Scientist: The target is 8-oxo-dGTP diphosphatase from Gammaproteobacteria: MSVEKTEPVEKTPTRLPVAECVSFLLIKEGSCLLERRSATKASDPNIIAIPGGHIEAGENQAQALQREVQEELGVDATRSVYLCSLYHPTEFELQLLHYYVVDQWQGEIACHEADEVFWTPIAPSAVETIADKIAIQEFQRLYPCYLAL

The starting nanobody, numbered sequentially, is: EVQLVESGGGLVQPGGSLRLSCAASGFTFSRSAMSWVRQAPGKGLEWIGRIYPRGSTSYNPSLKSLVTISRDNSKNTLYLQMNSLRAEDTATYYCAKPPTLTGGTISRNAMVYWGQGTTVTVSS

In silico complex, binder last:
Amino acid sequence: MSVEKTEPVEKTPTRLPVAECVSFLLIKEGSCLLERRSATKASDPNIIAIPGGHIEAGENQAQALQREVQEELGVDATRSVYLCSLYHPTEFELQLLHYYVVDQWQGEIACHEADEVFWTPIAPSAVETIADKIAIQEFQRLYPCYLAL
Amino acid sequence: EVQLVESGGGLVQPGGSLRLSCAASGFTFSRSAMSWVRQAPGKGLEWIGRIYPRGSTSYNPSLKSLVTISRDNSKNTLYLQMNSLRAEDTATYYCAKPPTLTGGTISRNAMVYWGQGTTVTVSS
């Protein structure tokens, strides 16, 4: 038995808020660096994903990219190129993911936030979200020079 | 082998300043992010901050106004400048190096390398 109220209820948004993020695909010798997302993450816990994070207030994409590469991997990105932007829905927000290819960095990679990081051959089957699979396919389409090396 | 040796601790008056040093060897210091952590007597570890290979930093927000982390890659030395010290800053201070990916997989839970620590006592 449903009950309809005649008085307005405080309205809340029914659509997910959009959050802008950067994702970074580090490339070395035909491999890419992936992460196992922390089991404690609110969205997409414990999956294999391209590393990334939210753009914070006052940041542009380049600033967010450098900060997130530092925070997650402990290195300084020194060469990156824009790849694509894709929407990825989650339980709590609609993420707009700005993907970058990073093929040069300074420092030795560490694992500061994810449960694991690892090198793996570049393939859409290596990642678990549809957005990440499409991003890898776009990389393979636009940048075959990295695959021929 | 990785070695980290902290120095510069001692007795300091409230309101005073102190600079700690960490001498590093056994790895390529200039390529590693480095951290400072501390442990007050009877308390758990408290993360102070991290410095990246090119010198930018991230800090524990509760300590950001009190500390400055710097590095001298030519001397393989990490520094912690502390100002306006208070009694609650009494602790053993450690520098730390994360394990780094050389191949295969690296876990966040992999062993972190620590120094022996240097003790700072803030007392009048």

All structures here are predicted, and the binding outcomes are computed from them rather than measured.

Does R31S/L101V retain, exceed or fall short of the starting design's predicted binding?

Colleague: It falls short. In the parent, CDR1's R31 forms a salt bridge with target E108 and hydrogen-bonds to target G107's backbone, while CDR3's L101 rests against target I109 and W119. Shorter side chains may lose those contacts, but the variant cannot be placed reliably, and neither substitution can be blamed alone.

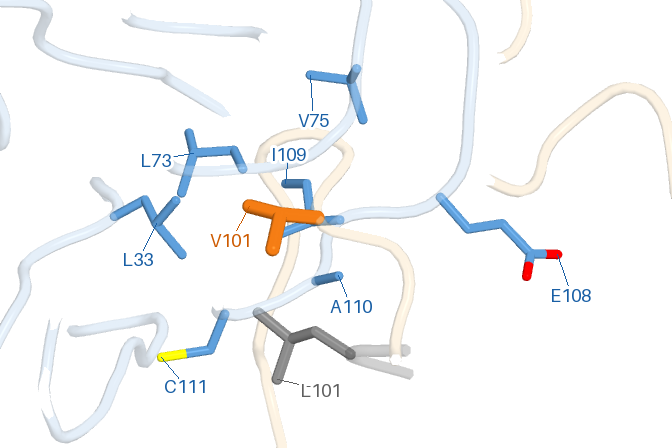
L101V overlaid on the parent's pose, with the old side chain gray, the new one orange and target residues, including L33 and I109, blue. Throughout, dashed lines are the polar contacts of just the one model drawn; some don't hold up in repeat predictions, and the text doesn't count them.

Scientist: Would P99L/R108A be expected to bind better or worse than the parent?

Colleague: Far worse. Binder R108 lies along target residues 112 to 115, hydrogen-bonding to their backbone and pairing with D115's charge, whereas binder P99 only grazes the target. Losing the arginine is a plausible cause, though both residues change together and no dependable pose emerges.

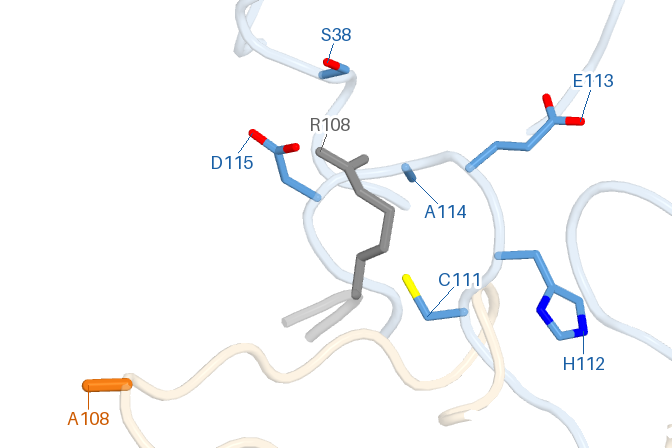
R108A overlaid on the parent's pose, beside target H112, E113, A114 and D115.

Scientist: In predicted binding, is A33S/R54G an improvement or a regression?

Colleague: An improvement, so it becomes the parent. Binder S33 keeps alanine's contact with target G74 and adds a hydrogen bond to target H112. In CDR2, G54 gives up arginine's packing against target D76 and Q106 but keeps the backbone hydrogen bond to D76. The new hydroxyl may help, although either substitution could be responsible.

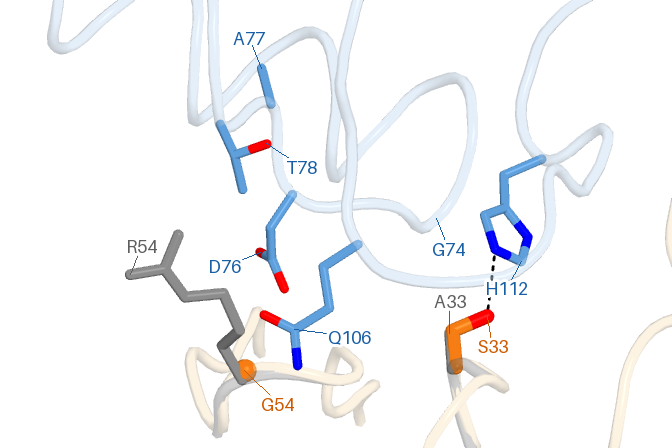
A33S and R54G with target G74, D76, Q106 and H112.

Scientist: How does S32A measure up to this new parent?

Colleague: It retains about the same predicted binding, and the parent stays. Neither serine nor alanine at this CDR1 position touches the target consistently, so the hydroxyl seems dispensable. Binder T100 loses its packing against target I109, at no evident cost.

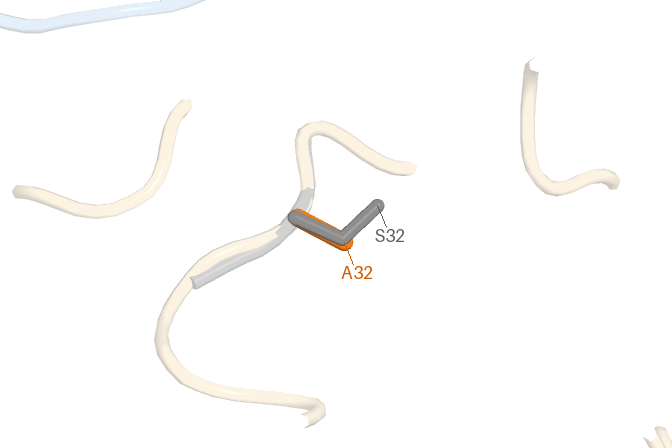
S32A, with no target residue close enough to draw.

Scientist: Would P99G bind better or worse?

Colleague: Far better in the prediction, and it is carried forward. The contacts don't explain this, since both residues merely brush target I109 and A110. Proline restricts the backbone and glycine frees it, so CDR3 may settle more comfortably against the target, but that is an inference.

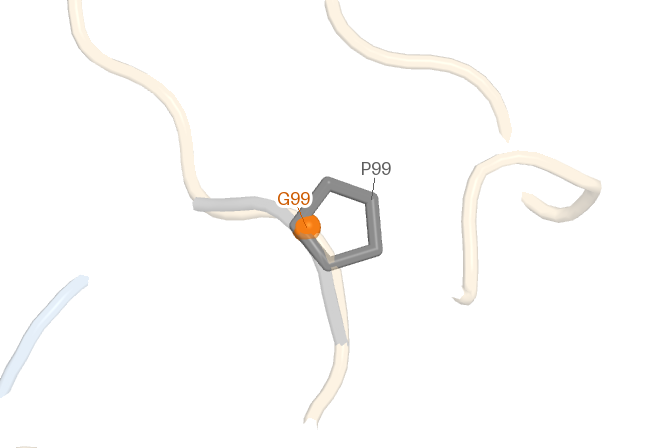
P99G, with no target residue near enough to show.

Scientist: Is G104Y/T105R an improvement or a regression?

Colleague: A predicted improvement, and both substitutions join the parent. Where glycine hardly reached the target, binder Y104 makes a backbone-to-backbone hydrogen bond with W119 on a target strand. Binder R105 keeps threonine's contact with F118 on that strand and forms a salt bridge with target E116. Either new interaction could contribute.

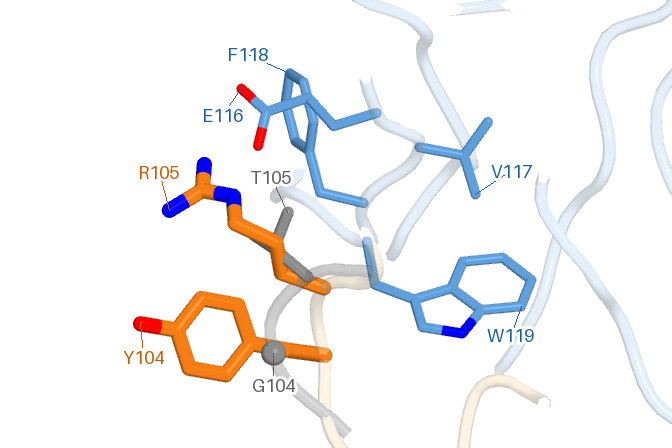
G104Y and T105R beside target E116, V117, F118 and W119.

Scientist: Does S33Y/G54I match, exceed or fall short of the parent's computed binding?

Colleague: It falls far short. Binder Y33 still hydrogen-bonds to target H112 and touches target G74, while binder I54 keeps its backbone bond to target D76 and adds packing there. Elsewhere, binder R50 gains a hydrogen bond to H112, but binder P53 and P98 lose contact with target Q106 and H112, respectively. The added bulk may disturb how the loops sit.

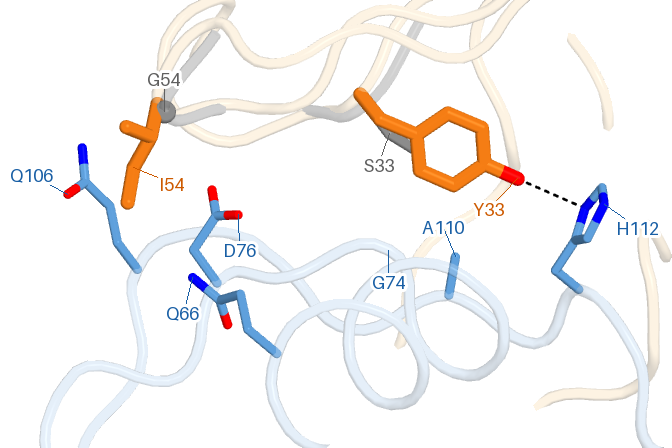
S33Y and G54I with target G74, D76, Q106 and H112.

Scientist: Would R50T be expected to bind better or worse?

Colleague: Neither; about the same, so the parent is kept. R50 in CDR2 leans on target H112, and the shorter threonine makes no lasting contact. That packing apparently contributes little.

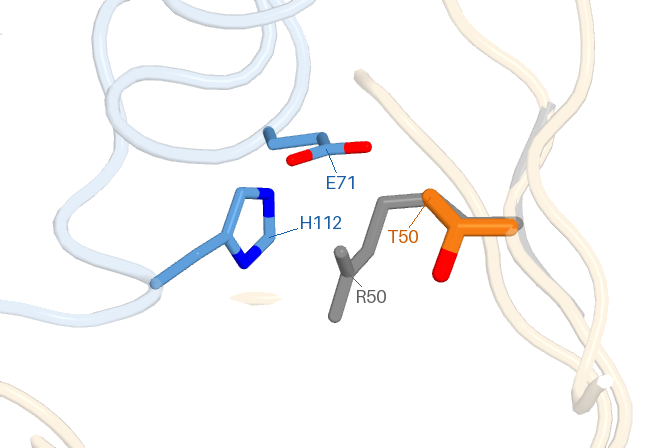
R50T with target E71 and H112.

Scientist: For binding, is L101T a step forward or back?

Colleague: A large predicted step back. Binder L101 packs against target I109 and W119 and pairs with I109's backbone; threonine holds none of these contacts steadily. Binder Y104 and I106 gain some packing, while P53 and T100 lose some. This hydrophobic patch probably needs leucine's reach, which would also fit the earlier design containing the shorter valine.

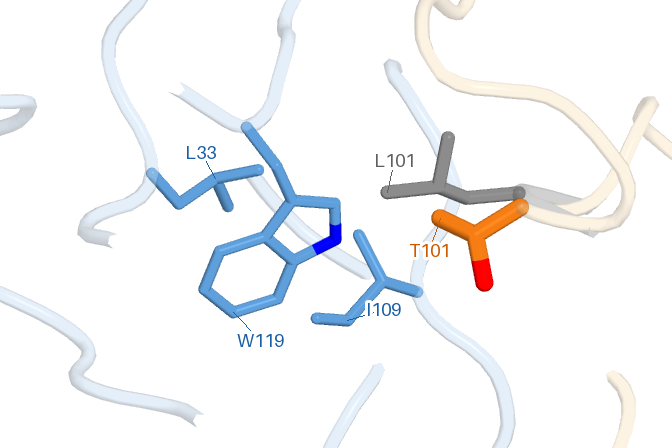
L101T with target L33, I109 and W119.

Scientist: Does P98H/Y104V retain the parent's modelled binding, exceed it or fall short?

Colleague: It falls short. Binder P98 sits against target A110 and H112, contacts that histidine loses, while V104 preserves the backbone bond to target W119. Among other rearrangements, binder R31 leaves target E108 for a salt bridge with target D76. The lost proline packing may matter, but the two substitutions aren't separated.

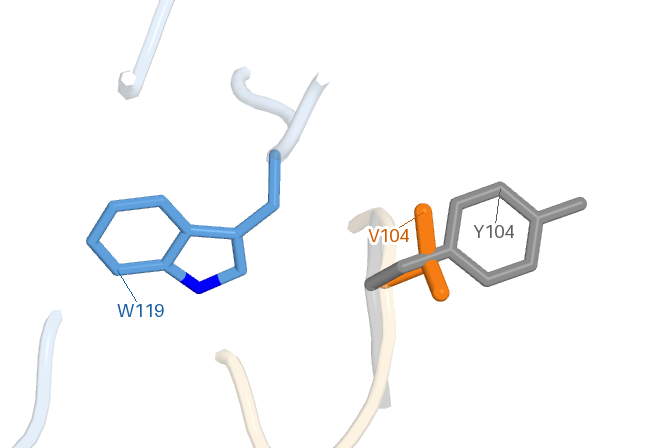
Y104V beside target W119.

Scientist: Would R105V bind better or worse than the parent?

Colleague: About the same, by prediction, and arginine stays. Valine gives up the salt bridge but lies against both target E116 and F118. Its branched side chain generally suits extended backbones, so packing along this strand may serve as well as charge pairing.

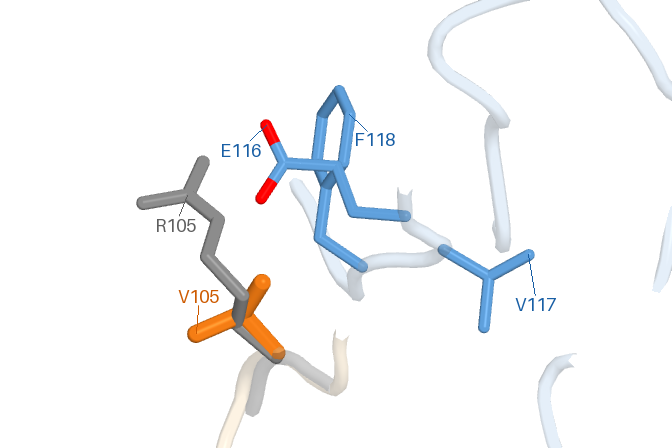
R105V with target E116, V117 and F118.

Scientist: Is Y52K an improvement or a regression in computed binding?

Colleague: A large regression. In CDR2, Y52 rests against Q70 on a target helix and G74 in a target loop. Lysine instead forms a salt bridge with target E113, the pose shifts, and binder R31 again trades target E108 for D76. The broad aromatic ring probably helps seat the nanobody in a way the new charge pairs cannot replace.

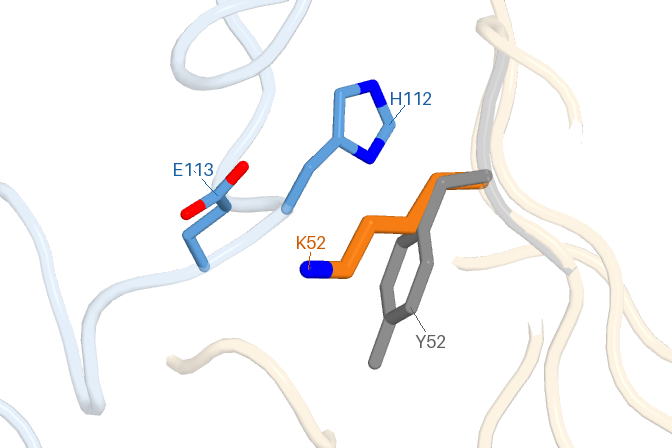
Y52K near target H112 and E113, with the parent overlaid on the variant's pose.

Scientist: Where does S33N/R108V stand against the parent's predicted binding?

Colleague: Far short of it. Binder N33 exchanges serine's hydrogen bond to target H112 for one to target G74's backbone. Binder V108 keeps the backbone pairing with target D115, but loses the salt bridge and the contacts along target H112 to A114. Binder T100's hydrogen bond to target E108 also goes. Both designs lacking R108 fare badly, suggesting that its length and charge matter, though each carries a second substitution.

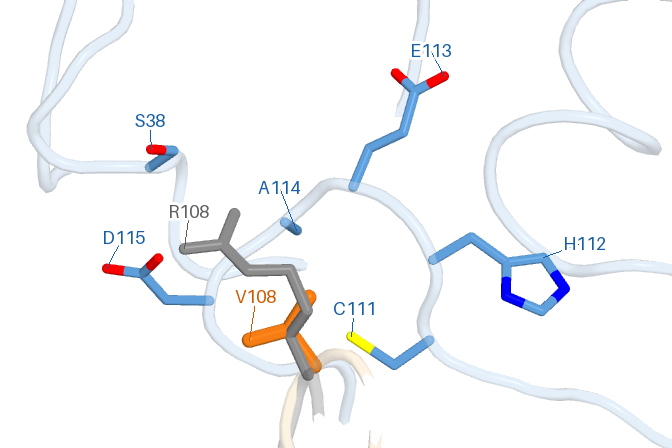
R108V with target C111, H112, E113, A114 and D115.

Scientist: Would R31K/S58T be expected to bind better or worse?

Colleague: Neither; it comes out level and isn't adopted. Binder K31 still packs against target G107 and E108 and pairs with E108's backbone, but lacks arginine's salt bridge and its hydrogen bond to G107. Binder position 58 only skims target E71 either way. Packing and backbone pairing may therefore be what counts at position 31.

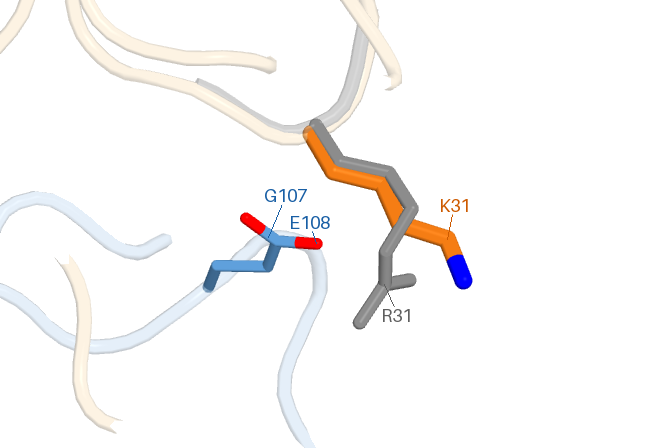
R31K with target G107 and E108.

Scientist: In predicted binding, is R50K an improvement or a regression?

Colleague: A regression. Lysine keeps the packing against target H112 and even adds a hydrogen bond to it. Since threonine loses that contact without penalty, the contacts don't account for this result.

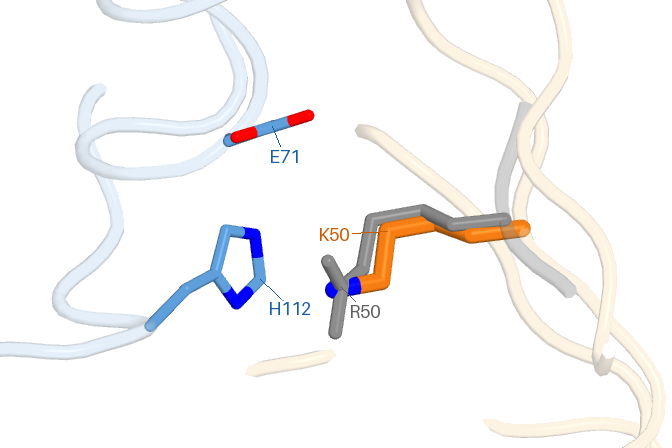
R50K with target E71 and H112.

Scientist: Which design is best overall?

Colleague: The one carrying A33S/R54G/P99G/G104Y/T105R, which has a confidently modelled interface and is predicted to bind far better than the start. Its sequence is: EVQLVESGGGLVQPGGSLRLSCAASGFTFSRSSMSWVRQAPGKGLEWIGRIYPGGSTSYNPSLKSLVTISRDNSKNTLYLQMNSLRAEDTATYYCAKPGTLTGYRISRNAMVYWGQGTTVTVSS

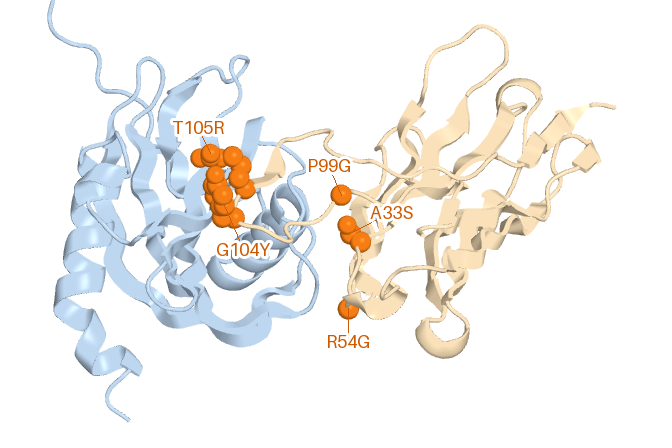
The whole final complex, with the target pale blue, the binder pale orange and side chains that differ from the start as orange spheres.

Scientist: What does this target want from a binder?

Colleague: The predictions favor a CDR3 that follows the target's loop and strand from I109 to W119, with backbone hydrogen bonds from binder positions 101, 104, 106 and 108. The clearest preferences, each shown by a single substitution, are leucine at 101 against target I109 and W119, tyrosine at 52 against target Q70 and G74, and glycine over proline at 99.

Paired substitutions give less certain support to a long, positive arginine at 108 reaching target D115, a small serine at 33 bonding to target H112, proline at 98 and glycine at 54. Binder position 31 tolerates lysine, 32 alanine and 105 valine, while 50 accepts threonine but fares worse with lysine.

The predictions argue against shortening the side chains at 101 or 108, putting lysine at 52, or adding bulk at 33 and 54 together. An extra hydrogen bond or salt bridge is no guarantee of better predicted binding, particularly when the surrounding packing is lost.